Student: A phenylalanine sits in a loop of SecB, the preprotein translocase subunit from Nitrospirota, facing a nanobody.

The target is MDIIEKIKDIDCYLKSITASRPAIIPENSIKEVEIKRDVSHEFALPGDKSDHFSIEVTDRITFTPDEGPFQIEVIIGASIVLIEALSPGDITNLISTKKNILSLINQCLPHSSAIIAHITDKMGFSPMIFSSRIALREYEINNESRLSNR

The starting nanobody is QVQLVESGGGLVQAGGSLRLSCAASGNIYGIDSMGWYRQTPGSQRELVATIEEGSNGQAGNTNYVDSVKGRFTISGDNAKNTVYLQMSSLKPEDTAVYYCNLKLESDDYDTYKMYWGQGTQVTVSS

Numbering runs sequentially along each chain, not by an antibody scheme. How do they meet?

Tutor: That residue, Phe125, touches the binder's framework. The binder's CDR3 runs along the target strand from Glu32 to Arg37 and meets the loop from Ser126 to Ser131. All structures and binding outcomes here are predicted, not measured.

Student: Is binding preserved, improved or reduced by aspartate 108 to glutamate, in CDR3?

Tutor: Improved, in the prediction, so this mutant becomes the reference, the design to beat. Both acids lie near the target's like-charged Glu34, but glutamate adds a salt bridge to its Lys36, probably through longer reach.

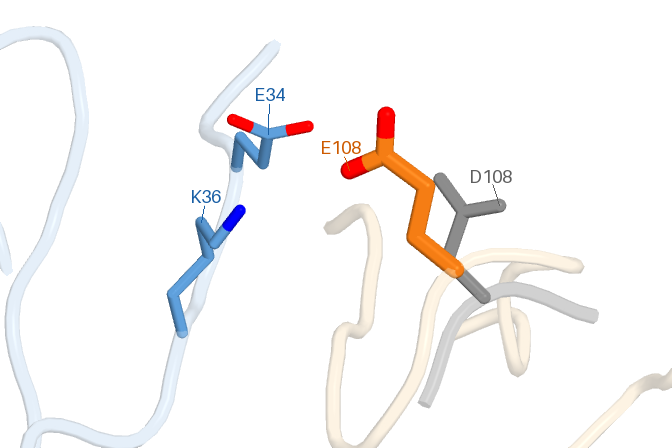
Aspartate 108 to glutamate near Glu34 and Lys36, with the old side chain gray, the new orange and target residues blue. These views use one predicted model apiece and draw its polar contacts as dashes; some don't hold up in repeat predictions, and the text doesn't count them.

Student: Claim: serine 33 to isoleucine, in CDR1, makes a better binder. Agree?

Tutor: Disagree; predicted binding is far worse. Serine hydrogen-bonds to the target's Ser126, while the mutant has no reliable placement. The branched side chain may crowd this spot.

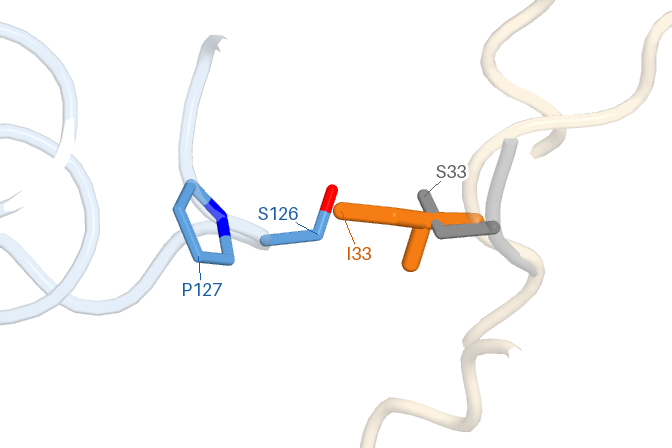
Serine 33 to isoleucine, overlaid on the reference pose, with target Ser126 and Pro127.

Student: Would serine 33 to proline, tyrosine 112 to phenylalanine and tyrosine 115 to leucine loosen the hold?

Tutor: Yes, greatly, in the model, leaving the pose uncertain. In the reference, Tyr112 nestles against the target's Ile35, Met128 and Phe130 and hydrogen-bonds to its Ile129 backbone, while Tyr115 touches its Glu32. All three edits remove hydroxyls, but none can be singled out.

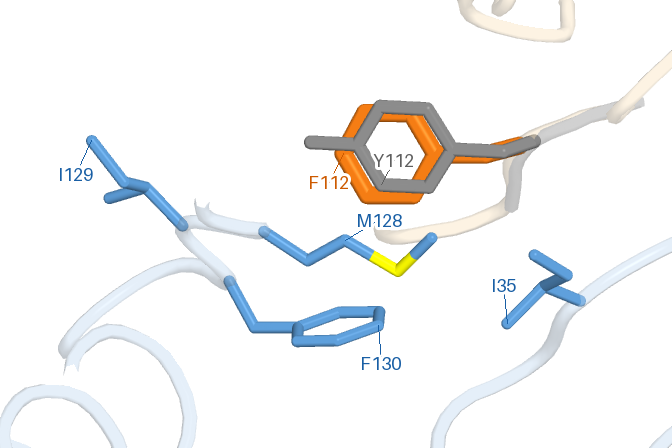
Tyrosine 112 to phenylalanine, with target Ile35, Met128, Ile129 and Phe130.

Student: Does serine 33 to tyrosine preserve, improve or reduce binding?

Tutor: Predicted binding falls sharply, with no dependable pose. Tyrosine has a hydroxyl, but on a large ring, so it probably cannot fit where serine meets the target's Ser126.

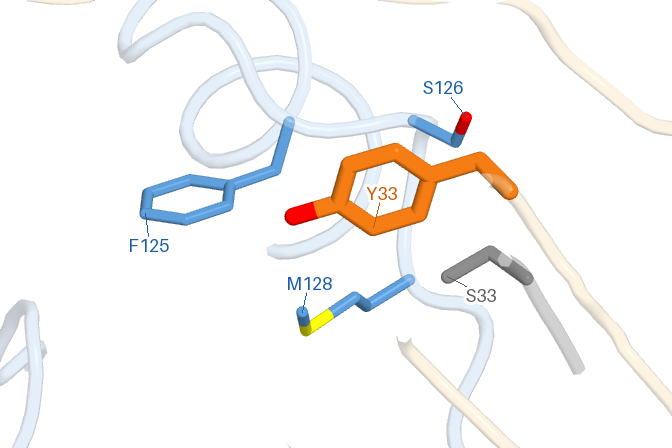
Serine 33 to tyrosine, with target Phe125, Ser126 and Met128.

Student: Suppose I claim methionine 114 to histidine, in CDR3, beats the reference.

Tutor: I disagree; it is modelled as far worse and never settles into place. Met114 pairs its backbone with the target's Val33 and lies against Ile35 and Pro69. That greasy patch probably suits a flexible, nonpolar chain over a polar ring.

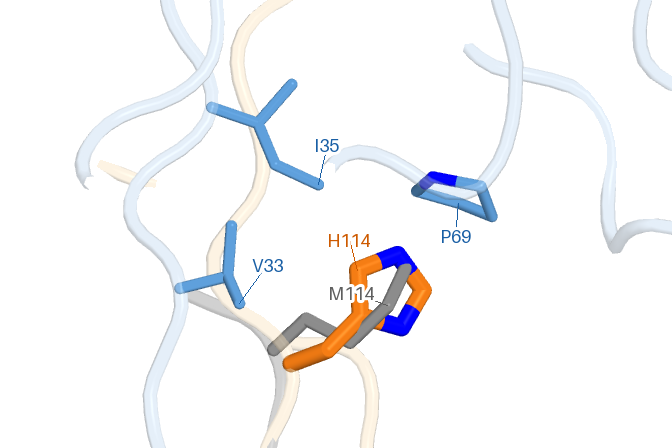
Methionine 114 to histidine, overlaid on the reference pose, with target Val33, Ile35 and Pro69.

Student: Would you expect a looser hold from glutamate 108 to aspartate, aspartate 110 to asparagine, tyrosine 112 to methionine and methionine 114 to aspartate?

Tutor: Yes, a much looser predicted hold, without a clear pose. The edits remove the side chains that form salt bridges with the target's Lys36 and Arg37, and replace those covering its Ile35. Their separate costs are unknown.

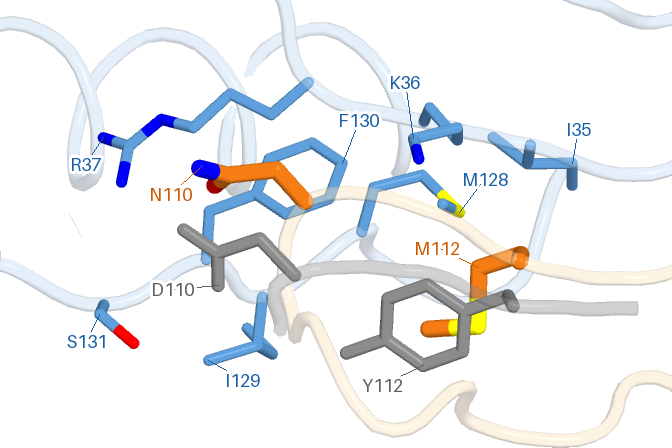
Aspartate 110 to asparagine and tyrosine 112 to methionine, overlaid on the reference pose, near target Ile35, Arg37 and Phe130.

Student: What happens to binding with aspartate 32 to glycine, glutamate 52 to glycine and tyrosine 112 to arginine?

Tutor: It is predicted to drop steeply, and the docking is unresolved. The binder's Asp32 and Glu52 only graze the target's Ser126. Putting a charge into Tyr112's nonpolar surroundings is a plausible cause, though the glycines could also unsettle their loops.

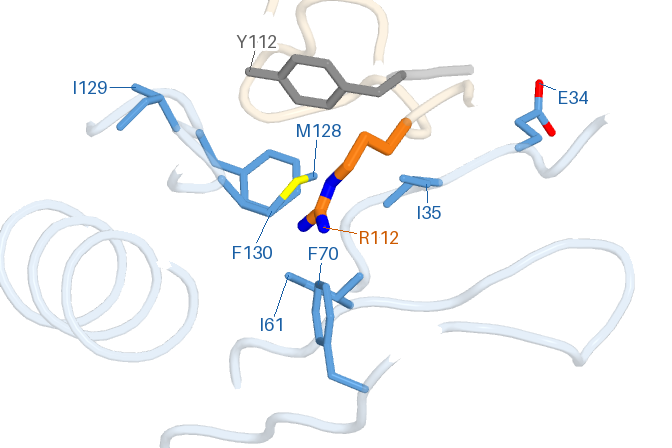
Tyrosine 112 to arginine, overlaid on the reference pose, with target Ile35, Met128 and Phe130.

Student: Aspartate 110 to glycine makes a better binder: agree or disagree?

Tutor: Disagree; it is computed to be far worse, with no trustworthy pose. Asp110 forms a salt bridge with the target's Arg37, hydrogen-bonds to Ser131 and touches Phe130. Glycine has no side chain to tie that strand and loop together.

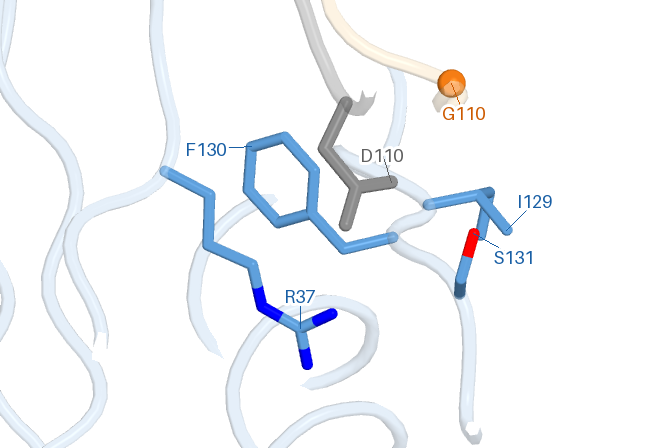
Aspartate 110 to glycine, overlaid on the reference pose, with target Arg37, Phe130 and Ser131.

Student: Would aspartate 110 to glutamate loosen the hold?

Tutor: Yes, the predicted hold loosens, less severely than with glycine, and the pose is again doubtful. The charge remains, so aspartate's shorter length probably matters for meeting the target's Arg37 and Ser131 together.

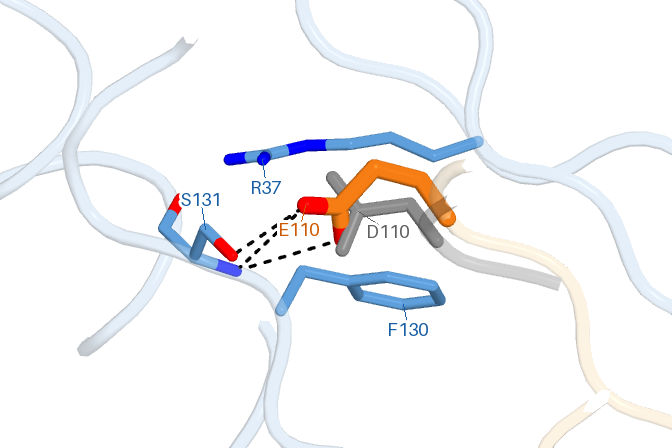
Aspartate 110 to glutamate, with target Arg37, Phe130 and Ser131.

Student: Take serine 33 to alanine, lysine 103 to threonine, tyrosine 109 to tryptophan and tyrosine 112 to serine. Preserved, improved or reduced?

Tutor: Greatly reduced, by prediction, with no firm placement. In the reference, Ser33 and Lys103 hydrogen-bond to the target's Ser126, Tyr109 to its Arg133 backbone, and Tyr112 covers its nonpolar patch. Too much changes to blame one edit.

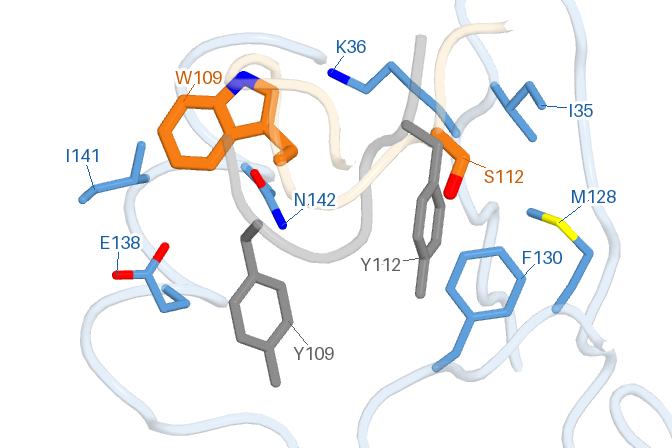
Tyrosine 109 to tryptophan and tyrosine 112 to serine, overlaid on the reference pose, near target Ile35, Phe130 and Glu138.

Student: Claim: aspartate 32 to asparagine, lysine 103 to histidine, tyrosine 109 to proline and lysine 113 to arginine beat the reference. Agree?

Tutor: Agree; predicted binding is better, and this becomes the reference. Asn32 now hydrogen-bonds to the target's Ser126, while Ser33 and position 103 stop doing so, and His103 leans on Phe125. Pro109 gives up the bond to Arg133. Position 113's salt bridge moves from the target's Glu32 to Glu34, and Tyr115 gains a hydrogen bond to Glu32. The credit belongs to the set.

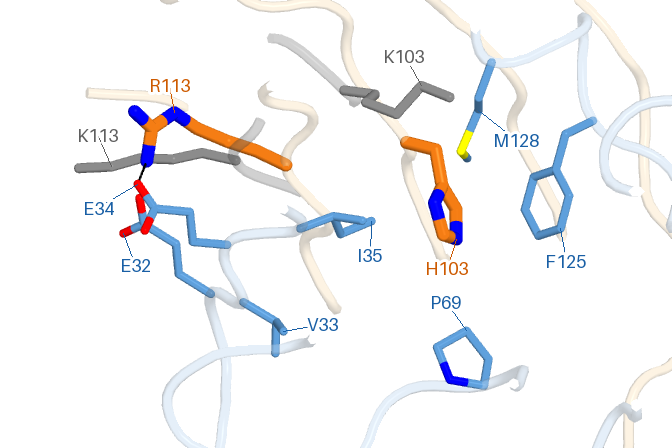
Lysine 103 to histidine and lysine 113 to arginine, with target Glu32, Glu34, Phe125 and Met128.

Student: Would you expect tyrosine 112 to serine, alone, to loosen the hold?

Tutor: Yes, drastically, in the model, leaving no credible pose. Serine is probably too short either to cover the target's Ile35, Met128 and Phe130 or to bring its hydroxyl to Ile129.

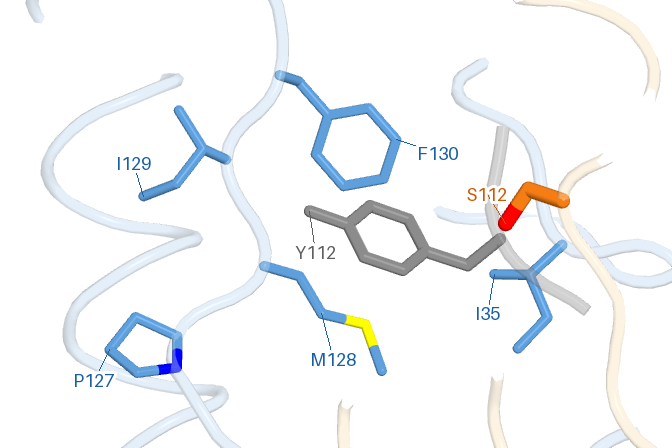
Tyrosine 112 to serine, overlaid on the reference pose, with target Ile35, Met128, Ile129 and Phe130.

Student: Is binding preserved, improved or reduced by glutamate 52 to lysine, in CDR2?

Tutor: Greatly improved, in the prediction, giving a new reference. Glutamate sits near the target's Asp121, like charge against like. Lysine forms a salt bridge there and hydrogen-bonds to the Asp121 and Phe125 backbones. Turning repulsion into attraction likely explains the gain.

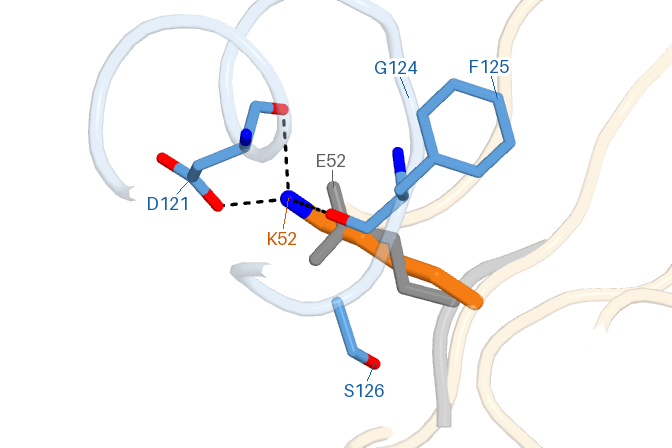
Glutamate 52 to lysine, with target Asp121, Gly124, Phe125 and Ser126.

Student: I claim lysine 52 to leucine, threonine 111 to alanine and tyrosine 112 to phenylalanine make a better binder.

Tutor: I disagree; predicted binding is far worse and the arrangement uncertain. These side chains cannot make the reference's polar links to the target's Asp121, Lys36 and Ile129, respectively. Any of those losses could contribute.

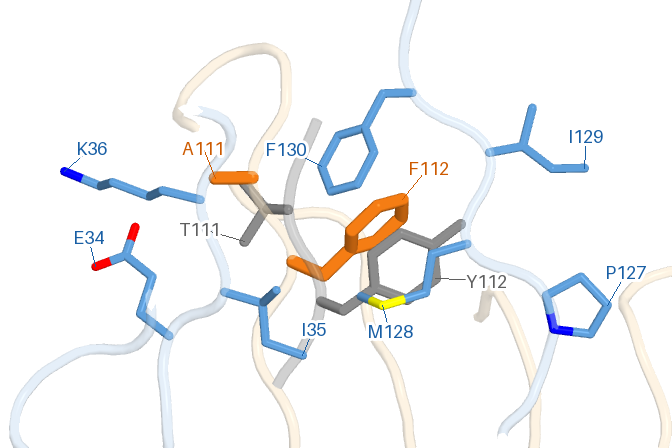
Tyrosine 112 to phenylalanine and threonine 111 to alanine, near target Ile35, Lys36 and Ile129.

Student: Would threonine 111 to proline, tyrosine 112 to tryptophan and tyrosine 115 to histidine loosen the hold?

Tutor: Yes, the modelled hold is much looser, with no convincing pose. The old residues hydrogen-bond to the target's Lys36, Ile129 and Glu32. Proline might distort CDR3's strand pairing and tryptophan might crowd it, but neither is isolated.

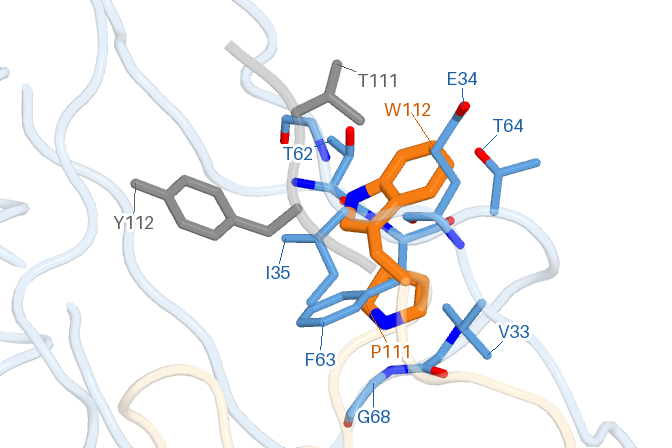
Tyrosine 112 to tryptophan and threonine 111 to proline, overlaid on the reference pose, near target Glu34, Ile35 and Lys36.

Student: How does binding respond to glutamate 53 to alanine, histidine 103 to isoleucine and leucine 104 to glutamate?

Tutor: It is predicted to improve, and all three edits enter the reference. Ile103 extends histidine's contact with the target's Phe125 to Ile35 and Met128. Position 53 keeps its backbone bond to Ser126, and 104 makes no lasting contact either way. The binder's Thr50 gains a hydrogen bond to Gly124, while Tyr115 loses one to Glu32. Better nonpolar filling is a plausible, unproven reason.

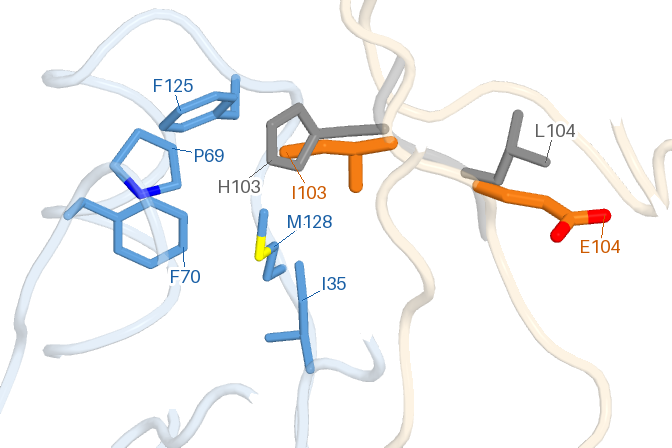
Histidine 103 to isoleucine and leucine 104 to glutamate, near target Ile35, Phe125 and Met128.

Student: Claim: aspartate 110 to leucine, tyrosine 112 to phenylalanine, arginine 113 to serine and tyrosine 115 to histidine give a better binder. Agree?

Tutor: Disagree; it is computed to bind far worse. Leu110 still touches the target's Phe130 but loses Arg37 and Ser131. Phe112 keeps the nonpolar contacts without the Ile129 bond, Ser113 loses salt bridges to Glu32 and Glu34, and His115 still touches Glu32. Nonpolar contact alone seems insufficient.

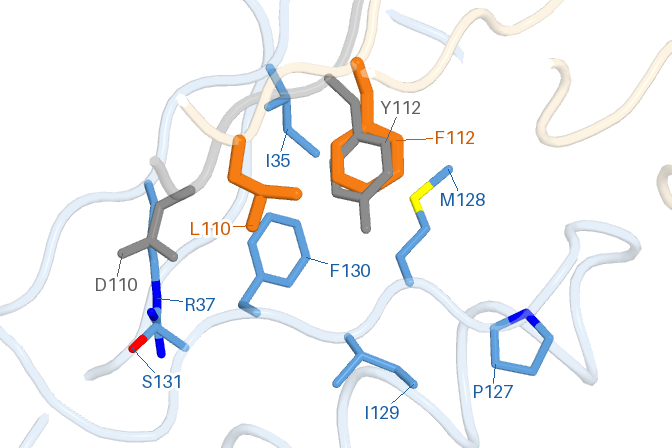
Tyrosine 112 to phenylalanine and aspartate 110 to leucine, near target Arg37, Ile129, Phe130 and Ser131.

Student: Would you expect asparagine 32 to arginine, in CDR1, to loosen the hold?

Tutor: Yes, it is predicted to loosen. Both residues bond to the target's Ser126 through their backbone, but arginine trades asparagine's bond to the Ser126 backbone for one to Pro127. The binder's Glu108 also regains a salt bridge to Lys36, so the contacts don't clearly explain the decline.

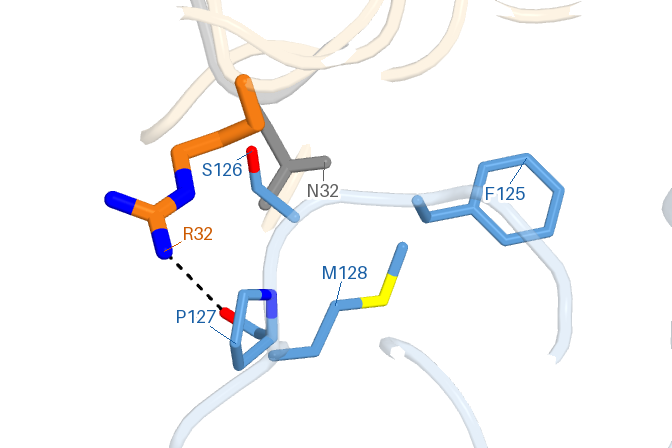
Asparagine 32 to arginine, with target Phe125, Ser126, Pro127 and Met128.

Student: Which design comes out best overall?

Tutor: The reference carrying Asn32, Lys52, Ala53, Ile103, Glu104, Glu108, Pro109 and Arg113. It has a confidently modelled interface and is predicted to bind far better than the start.

Its sequence is QVQLVESGGGLVQAGGSLRLSCAASGNIYGINSMGWYRQTPGSQRELVATIKAGSNGQAGNTNYVDSVKGRFTISGDNAKNTVYLQMSSLKPEDTAVYYCNLIEESDEPDTYRMYWGQGTQVTVSS

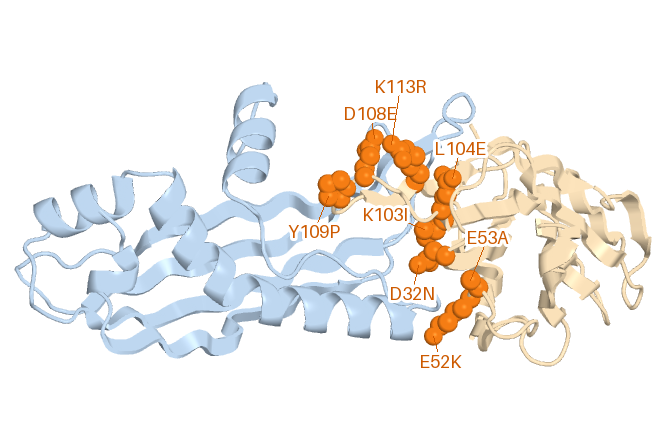
The final complex, target pale blue and binder pale orange, with side chains that differ from the start as orange spheres.

Student: So what does this target want?

Tutor: The predictions favor a CDR3 whose backbone pairs with the target's Val33 and Ile35. They favor the binder's short, acidic Asp110 between Arg37 and Ser131, Tyr112 covering Ile35, Met128 and Phe130 while bonding to Ile129, and nonpolar Met114 by Pro69. Charges do best when complementary: lysine at binder position 52 for Asp121, a basic residue at 113 for Glu32 and Glu34, and glutamate at 108, although its bridge to Lys36 comes and goes. Isoleucine at 103 and asparagine at 32 suit the Phe125 loop, though both arrive with other edits. The predictions disfavor bulk at binder position 33, arginine at 32, an acid at 52, histidine at 114, and every tested replacement of Asp110 or Tyr112, many seen only in combination.